Mutational analysis of an antibody Fv modeled against a DUF4926 domain-containing protein

The target is a DUF4926 domain-containing protein from Sandarakinorhabdus.

Target sequence: MNIAHFSARHRATPAELDSVRLRVDVVADGITIPAGAEGVVVAVYGDGKACEVEFIAPVHAVVTVELSQIA

Starting Fv, numbered sequentially along each chain: VH: EVQLQQSGAEIVRSGASVKLSCAASGFTFTSYTMHWVKQRPEQGLEWIGWIRIISGSTAYAPKFQGKATMTADTSSNTAYLQLSRLTSEDTAVYFCNGVRRISVNEYYNYWGQGTTLTVSS VL: DVLMTQTPLSLPVSLGDQASISCRSSQSLQTSNGISYLEWYLQKPGQSPKLLIYKASNRYSGVPDRFSGSGSGTDFTLKISRVEAEDLGVYYCFQTFQLPLTFGGGTKLEIK

This is the structural model for those sequences.
């Protein structure tokens, strides 16, 4: 991964209620939520390195993600 | 205060298309997911799909894939439902339903008043 | 698709009675975190549906405390502790757990 691609994949910590999109697949309740899925930030952890994101498809789930996993 | 004002009743010929509208008054239109719901006179409620206003992303119930197209215009705060190849089965009331999360535990959930569509032969 | 089955289809009551409406889903609506994504709506004659309960048991803003929701997984109940005239209409359960989102068939609450 070159610096330009790396920079484009690292974003500033999102705010609560921001829309975000997965860069990678994550698993919730045994079901893969695929890269590209849209979610809403519902909490930001105090270290600013992770957040909880609500996805409503393909299943409704709240998933802890790292900033590198979202765009 | 948020209001969803839907377009007026429509009578449209079988085989044609129609575009129904749902206009939101409020400054947070882009924060909403807009659902569309169909209700035929002798039947209950059917979920058509949703559109995430900020991105334009959609999901449709399989029954409405290819029948319904949802779009939104953020400059006019209006969501649209287009129905194609109309048949008598499309005669119904169509509701828009705007949903927005405002905190971990709270949502706004607003409904338009419904638009009656009658498909004539 | 998740099939939502409501019982009864019609529930005649006298004003002041307790009413109880059942909704069953063909699959669990519950996440690993224990949240069940089940909503209850009331549609009065000539009106749009109105949200009463979300996440199985949370009352929506402005909904009287005589309405309560319970259940998890696949079996859900809406209770009205003392039915008032404005409570008459058709009640729908609605799952928001999995696409496509699906309604129950409805339960009509009406006067005996």
């Amino acid at each position: 991964m070159n610096i330009a691609h790396f920079s484009a994949r690292h974003r500033a910590t999102p705010a609560e209620l921001d829309s975000v999109r997965l860069r990678v697949d994550v698993v919730a309740d045994g079901i893969t939520i695929p890269a590209g899925a849209e979610g809403v930030v519902v909490a930001v952890y105090g270290d600013g390195k992770a957040c909880e994101v609500e996805f409503i498809a393909p299943v409704h789930a709240v998933v802890t993600v790292e900033l590198s996993q979202i765009a | 205060e948020v209001q969803l004002q839907q377009s007026g009743a429509e009578i449209v010929r079988s085989g044609a298309s129609v575009k129904l509208s749902c206009a939101a008054s409020g400054f947070t239109f882009t924060s909403y997911t807009m659902h569309w719901v169909k209700q035929r006179p002798e039947q209950g409620l059917e979920w058509i799909g949703w559109i995430r206003i900020i991105s334009g992303s959609t999901a449709y119930a399989p029954k409405f894939q290819g029948k319904a197209t949802m779009t939104a215009d953020t400059s006019s705060n209006t969501a649209y439902l287009q129905l194609s190849r109309l048949t008598s089965e499309d005669t119904a009331v169509y509701f828009c339903n705007g949903v927005r999360r405002i905190s971990v535990n709270e949502y706004y959930n607003y409904w338009g008043q419904g638009t009656t569509l009658t498909v004539s032969s | 698709d998740v099939l939502m089955t409501q019982t009864p289809l019609s529930l005649p009551v006298s004003l002041g009675d307790q009413a109880s409406i059942s909704c069953r889903s063909s699959q669990s609506l519950q996440t690993s975190n224990g949240i069940s994504y089940l909503e209850w709506y009331l549609q009065k004659p000539g009106q749009s549906p109105k949200l009463l309960i979300y996440k199985a048991s949370n009352r929506y803003s402005g909904v009287p405390d005589r309405f309560s929701g319970s259940g998890s997984g696949t079996d859900f109940t809406l209770k009205i502790s003392r039915v008032e005239a404005e409570d008459l209409g058709v009640y729908y359960c609605f799952q928001t757990f999995q696409l496509p989102l699906t309604f129950g068939g409805g339960t009509k609450l009406e006067i005996k």

All structures and effects described here are computed from predicted complexes and their interfaces, and none is measured.

Variant 1. The starting Fv, which is the first working design, receives heavy-chain Arg101→Tyr and light-chain Gln98→Phe. Arg101, in CDR-H3, lies against target Leu17 and Val42 and forms a salt bridge with Glu54, while Gln98, in CDR-L3, grazes target Pro58 and Val59. Modeling suggests that the pair loosens binding, and it is not kept. No reliable pose emerges. Loss of the salt bridge is a plausible cause, but the two mutations cannot be judged separately.

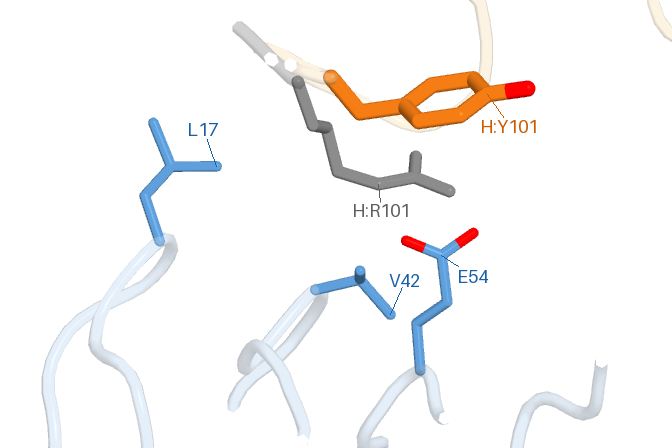
Heavy-chain Arg101→Tyr overlaid on the earlier pose, with the old side chain in gray, the new one in orange, and target Leu17, Val42 and Glu54 in blue. Throughout, dashed lines are the polar contacts of just the one model drawn; the text follows the consensus of the predictions, so the two can differ.

Variant 2. Heavy-chain Arg101→Val alone replaces the partner of target Glu54 with a short hydrophobic residue. This variant is predicted to bind less avidly than the working design and is dropped. Its placement on the target is uncertain. Valine could suit target Leu17 and Val42 chemically, but it probably lacks the reach and offers Glu54 no charge.

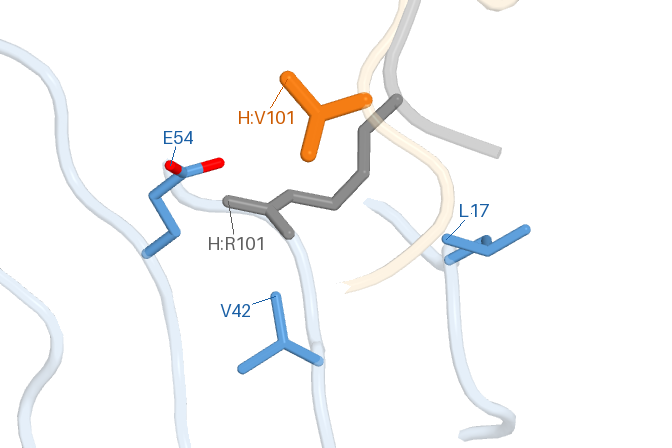
Heavy-chain Arg101→Val overlaid on the earlier pose, with target Leu17, Val42 and Glu54.

Variant 3. Light-chain Phe97→Met alters a CDR-L3 residue whose backbone hydrogen-bonds to the backbone of target His60. Predicted affinity is roughly maintained, and the working design keeps Phe97. Methionine makes the same bond, which suggests that the aromatic ring itself contributes little.

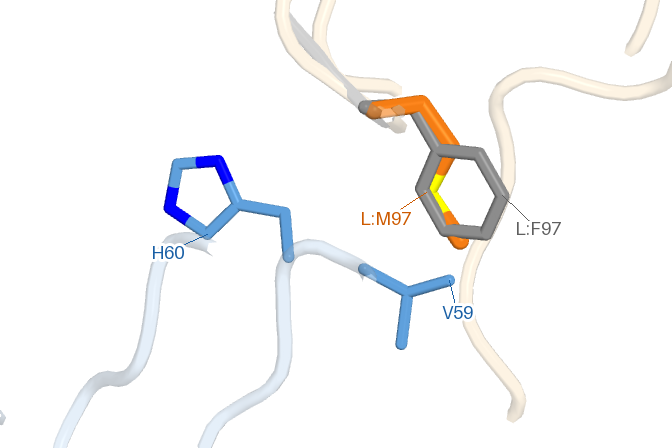
Light-chain Phe97→Met, with target Val59 and His60.

Variant 4. Light-chain Thr31→Tyr enlarges a CDR-L1 residue that only brushes target Asp29 and His60. The modeled Fv holds the target about as firmly as before, and the mutation is not adopted. The tyrosine rests against target Ile31, Ala61 and Val62 and hydrogen-bonds to the Val62 backbone. However, heavy-chain Tyr107 loses its hydrogen bond to target Glu54, and light-chain Ser32 loses its backbone bond to target Asp29, so gains and losses may cancel.

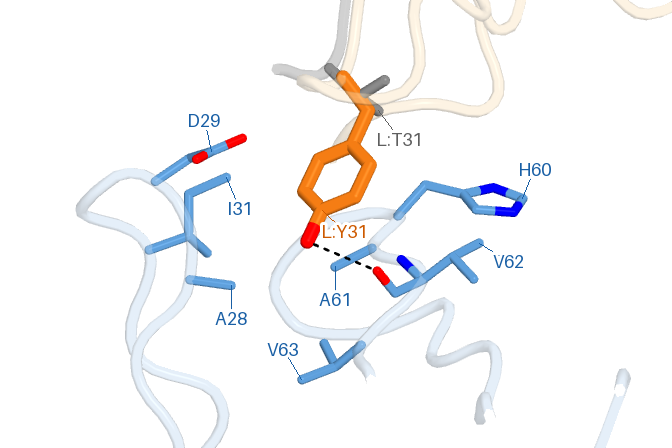
Light-chain Thr31→Tyr, with target residues including Asp29, Ile31, His60, Ala61 and Val62.

Variant 5. Light-chain Phe97→Gly removes the side chain from the residue that pairs with the backbone of target His60. The variant behaves computationally as a compromised binder and is set aside. Its contacts cannot be assigned with confidence. Since methionine is tolerated, glycine may make the loop too flexible to present its backbone to the target.

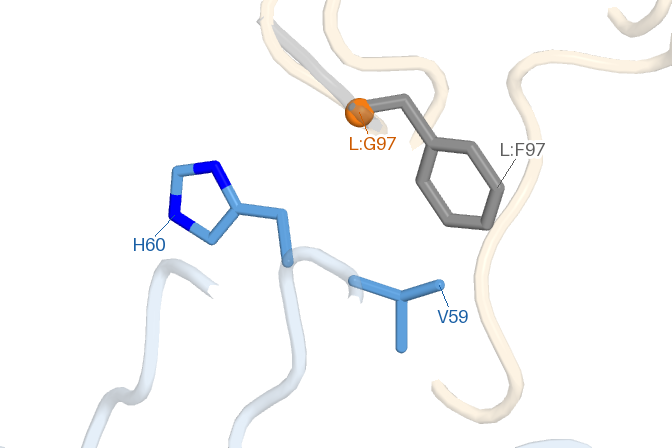
Light-chain Phe97→Gly overlaid on the earlier pose, with target Val59 and His60.

Variant 6. Light-chain Phe97→Trp and Leu99→Phe enlarge two CDR-L3 residues, the first bonded to the backbone of target His60 and the second in contact with target Ala57. The variant is predicted to bind less tightly than the working design, which stays unchanged. The model gives no dependable pose. The larger rings may fit poorly against the target loop, although neither can be singled out.

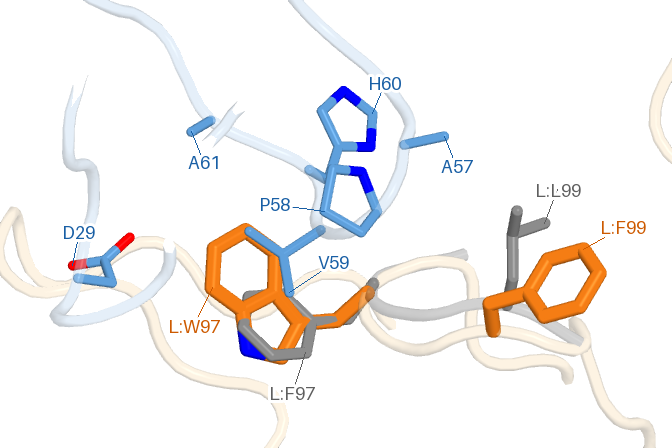
Light-chain Phe97→Trp and Leu99→Phe overlaid on the earlier pose, with target Asp29 and Ala57 through Ala61.

Variant 7. Light-chain Leu99→Tyr alone changes the residue resting on target Ala57. Modeling suggests that the mutation loosens binding, so Leu99 stays. The pose is too uncertain for contacts to explain the result. In this loop sequence, a rigid ring may be harder to accommodate than leucine.

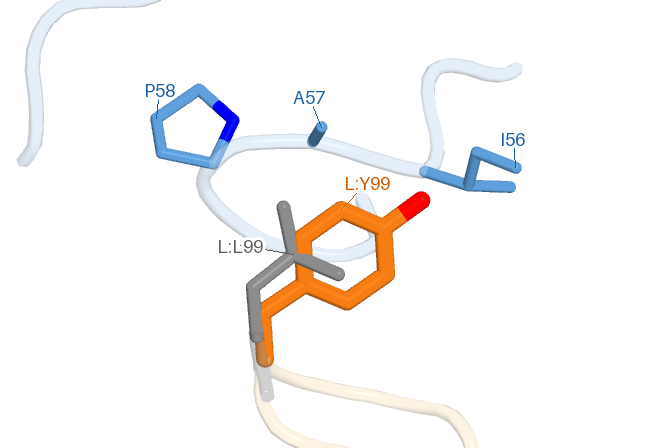
Light-chain Leu99→Tyr, with target Ile56, Ala57 and Pro58.

Variant 8. Light-chain Gln98→Tyr places an aromatic ring where glutamine lightly touches target Pro58 and Val59. The variant is expected to bind less avidly than the working design and is not retained. No trustworthy pose is obtained, and the cause is unclear, since these nonpolar neighbors could in principle suit a ring.

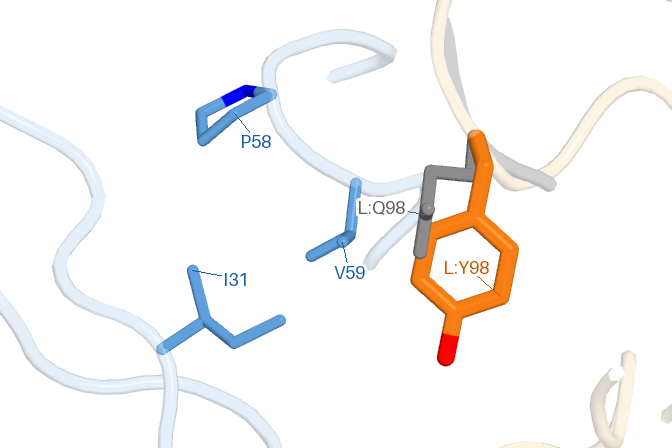
Light-chain Gln98→Tyr overlaid on the earlier pose, with target Ile31, Pro58 and Val59.

Variant 9. Heavy-chain Ile54→His is combined with light-chain Phe97→Lys. Ile54, in CDR-H2, makes marginal contact with target Ser19 and Glu38, and Phe97 pairs with the backbone of target His60. Predicted affinity increases, and both mutations enter the working design. His54 lies against target Glu38. Lys97 keeps the backbone pairing and adds a salt bridge to target Asp29, contact with Val59 and a side-chain hydrogen bond to the His60 backbone. Elsewhere, light-chain Leu99 gains contact with target Pro58, while target Glu38 loses its packing with heavy-chain Arg52 and its hydrogen bonds to heavy-chain Ser55 and Ser57. Placing polar or basic side chains beside the target's acidic groups plausibly outweighs these losses, but neither mutation is tested alone.

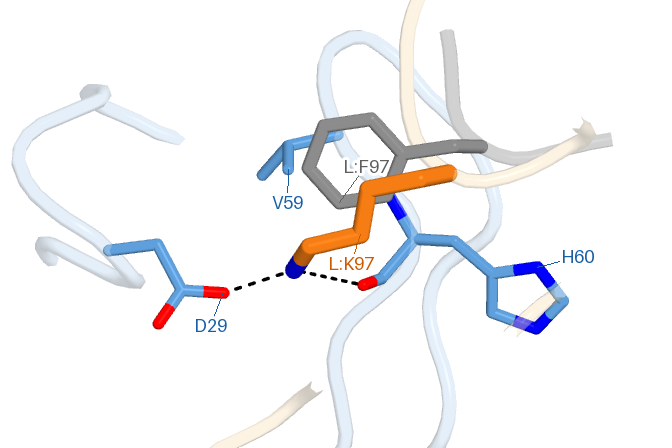
Light-chain Phe97→Lys, with target Asp29, Val59 and His60.

Variant 10. Light-chain Leu99→Tyr is made in the new working design, where leucine contacts target Ala57 and Pro58 and shares a backbone hydrogen bond with Pro58. The modeled Fv holds the target less firmly, and the mutation is not kept. Tyrosine preserves those interactions, reaches target Ile56 and bonds to its backbone, and light-chain Tyr37 gains a hydrogen bond to target Glu54. The side chain of light-chain Lys97, however, loses its bond to the target His60 backbone. That loss may matter, though the contacts do not fully explain the decline.

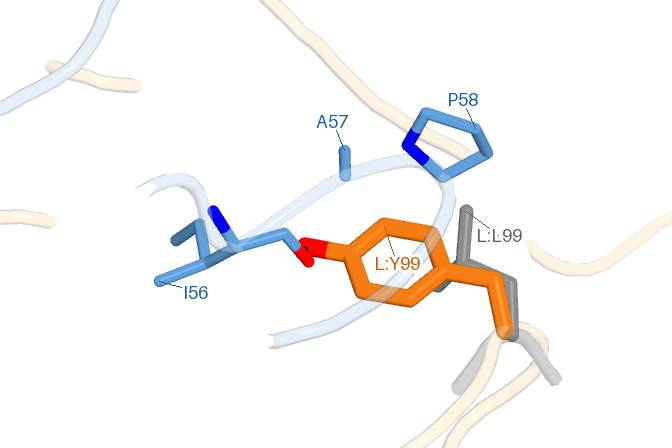
Light-chain Leu99→Tyr, with target Ile56, Ala57 and Pro58.

Variant 11. Heavy-chain Ile102→Tyr accompanies light-chain Thr96→Met. Ile102, in CDR-H3, skims target Leu17, and the backbone of Thr96, in CDR-L3, hydrogen-bonds to target His60. The variant behaves computationally as a severely compromised binder and is discarded. It cannot be placed reliably on the target. Added bulk may distort either loop, and the share due to each mutation is unknown.

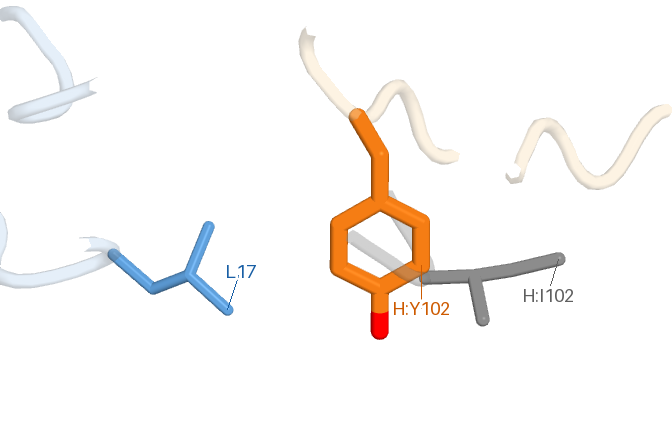
Heavy-chain Ile102→Tyr overlaid on the earlier pose, with target Leu17.

Variant 12. Light-chain Gln98→Tyr is now made next to Lys97, where glutamine has only glancing contact with target Ile31, Pro58 and Val59. The variant is predicted to bind more tightly and becomes the working design. The ring settles against target Ile31 and Val59, and light-chain Lys97 adds packing with target Asp29, although light-chain Leu99 loses its contact with target Ala57 and its backbone bond to Pro58. Covering the hydrophobic patch probably supplies the gain. The contrast with variant 8 suggests that this depends on one or both mutations from variant 9, perhaps because Lys97 positions the loop.

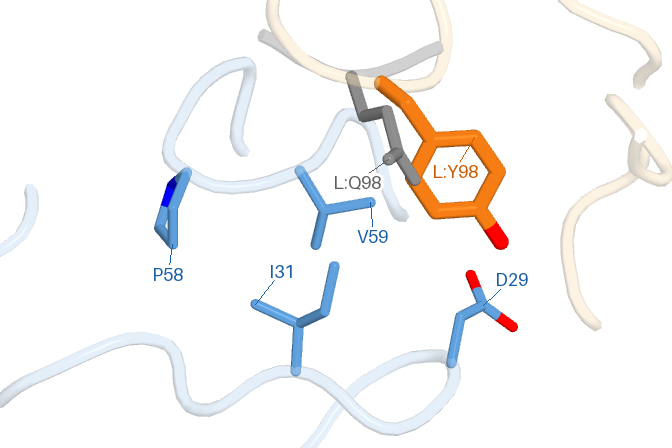
Light-chain Gln98→Tyr, with target Asp29, Ile31, Pro58 and Val59.

Variant 13. Light-chain Leu99→Tyr is made next to Tyr98, where leucine rests only on target Pro58. The modeled complex suggests that the mutation tightens binding, and it is carried forward. Tyrosine lies along target Ile56, Ala57, Pro58 and Val59 and hydrogen-bonds to the Ile56 backbone, while light-chain Thr96 gains a hydrogen bond to target His60. Unlike in variant 10, light-chain Lys97 keeps its side-chain bond, and the leucine being replaced has little contact. Tyr98 may therefore shift the loop into a position that suits a ring disfavored in variants 7 and 10.

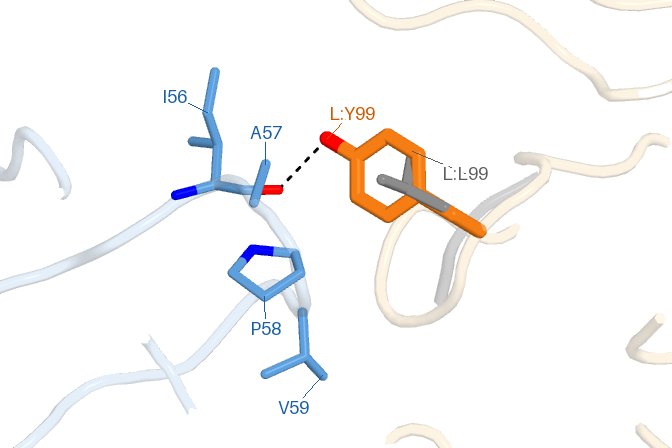
Light-chain Leu99→Tyr, with target Ile56, Ala57, Pro58 and Val59.

Variant 14. Light-chain Ser32→Arg lengthens a CDR-L1 residue that now just reaches target Val62. The variant is expected to bind about as well as the working design, which retains serine. Arginine hydrogen-bonds to target Thr64, but the cost of ordering and desolvating a long charged side chain may offset that bond.

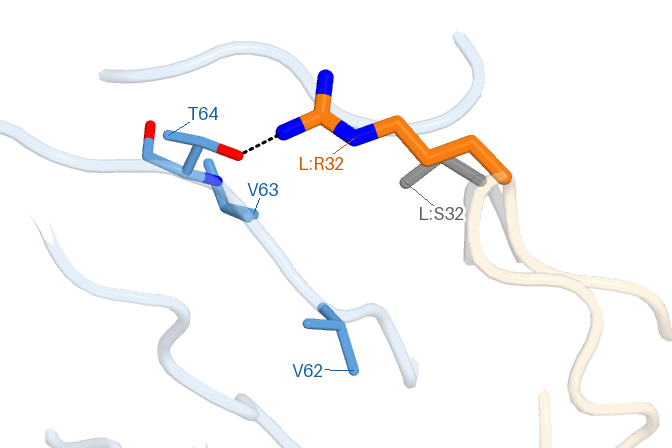
Light-chain Ser32→Arg, with target Val62, Val63 and Thr64.

Variant 15. Heavy-chain Arg101→Gln neutralizes the residue that now lies against target Val40 and still forms a salt bridge with Glu54. Predicted affinity decreases, and Arg101 is retained. Glutamine makes only faint contact with target Val40, Val42 and Glu54. Together with variant 2, this suggests that the position needs arginine's charge, its reach or both.

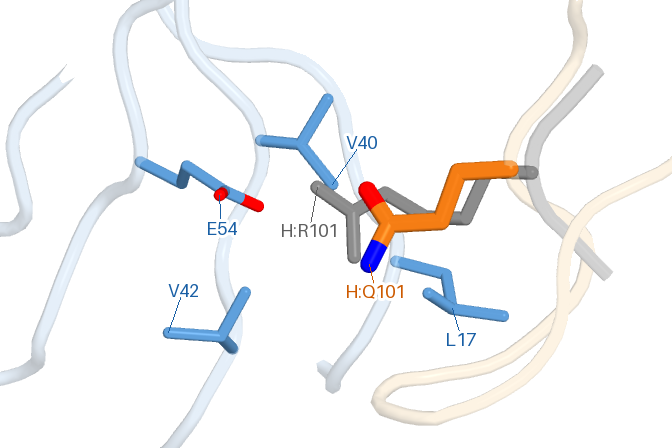
Heavy-chain Arg101→Gln, with target Leu17, Val40, Val42 and Glu54.

The best design overall is variant 13, which carries heavy-chain Ile54→His and light-chain Phe97→Lys, Gln98→Tyr and Leu99→Tyr. It is predicted to bind far better than the starting Fv, with moderate confidence in the modeled interface.

Final Fv: VH: EVQLQQSGAEIVRSGASVKLSCAASGFTFTSYTMHWVKQRPEQGLEWIGWIRIHSGSTAYAPKFQGKATMTADTSSNTAYLQLSRLTSEDTAVYFCNGVRRISVNEYYNYWGQGTTLTVSS VL: DVLMTQTPLSLPVSLGDQASISCRSSQSLQTSNGISYLEWYLQKPGQSPKLLIYKASNRYSGVPDRFSGSGSGTDFTLKISRVEAEDLGVYYCFQTKYYPLTFGGGTKLEIK

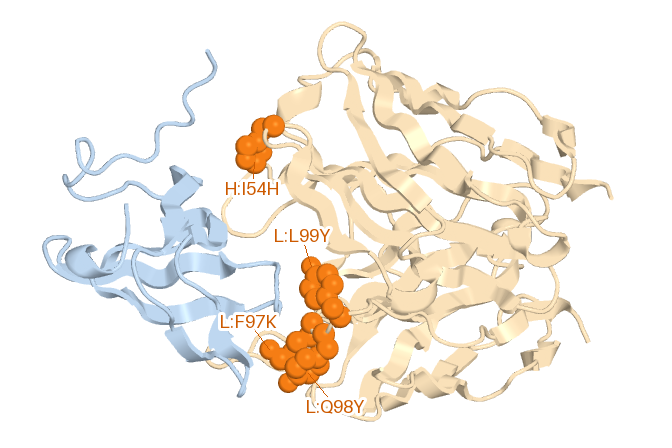
The whole final complex, with the target in pale blue, the Fv in pale orange and the side chains that differ from the start as orange spheres.

The predictions favor a binder that meets the target's acidic residues with long basic side chains and hydrogen-bond donors. Target Glu54 is held by heavy-chain Arg101, supported by heavy-chain Tyr107 and light-chain Tyr37. Target Glu38 is met by heavy-chain Arg52 and His54, and target Asp29 by light-chain Lys97. Light-chain positions 96 and 97 also anchor target His60 through their backbones.

On the target's nonpolar surface, the predictions favor aromatic rings: light-chain Tyr98 over Ile31 and Val59, light-chain Tyr99 along Ile56 to Val59, and heavy-chain Trp50 on Ile56 and Ala57. The two tyrosines depend on context, with Tyr98 favored only after the His54 and Lys97 pair, and Tyr99 only after Tyr98. The predictions disfavor neutral replacements for heavy-chain Arg101, glycine at light-chain position 97, light-chain Trp97 with Phe99, and especially heavy-chain Tyr102 with light-chain Met96. The added contacts at light-chain positions 31 and 32 bring no clear predicted gain.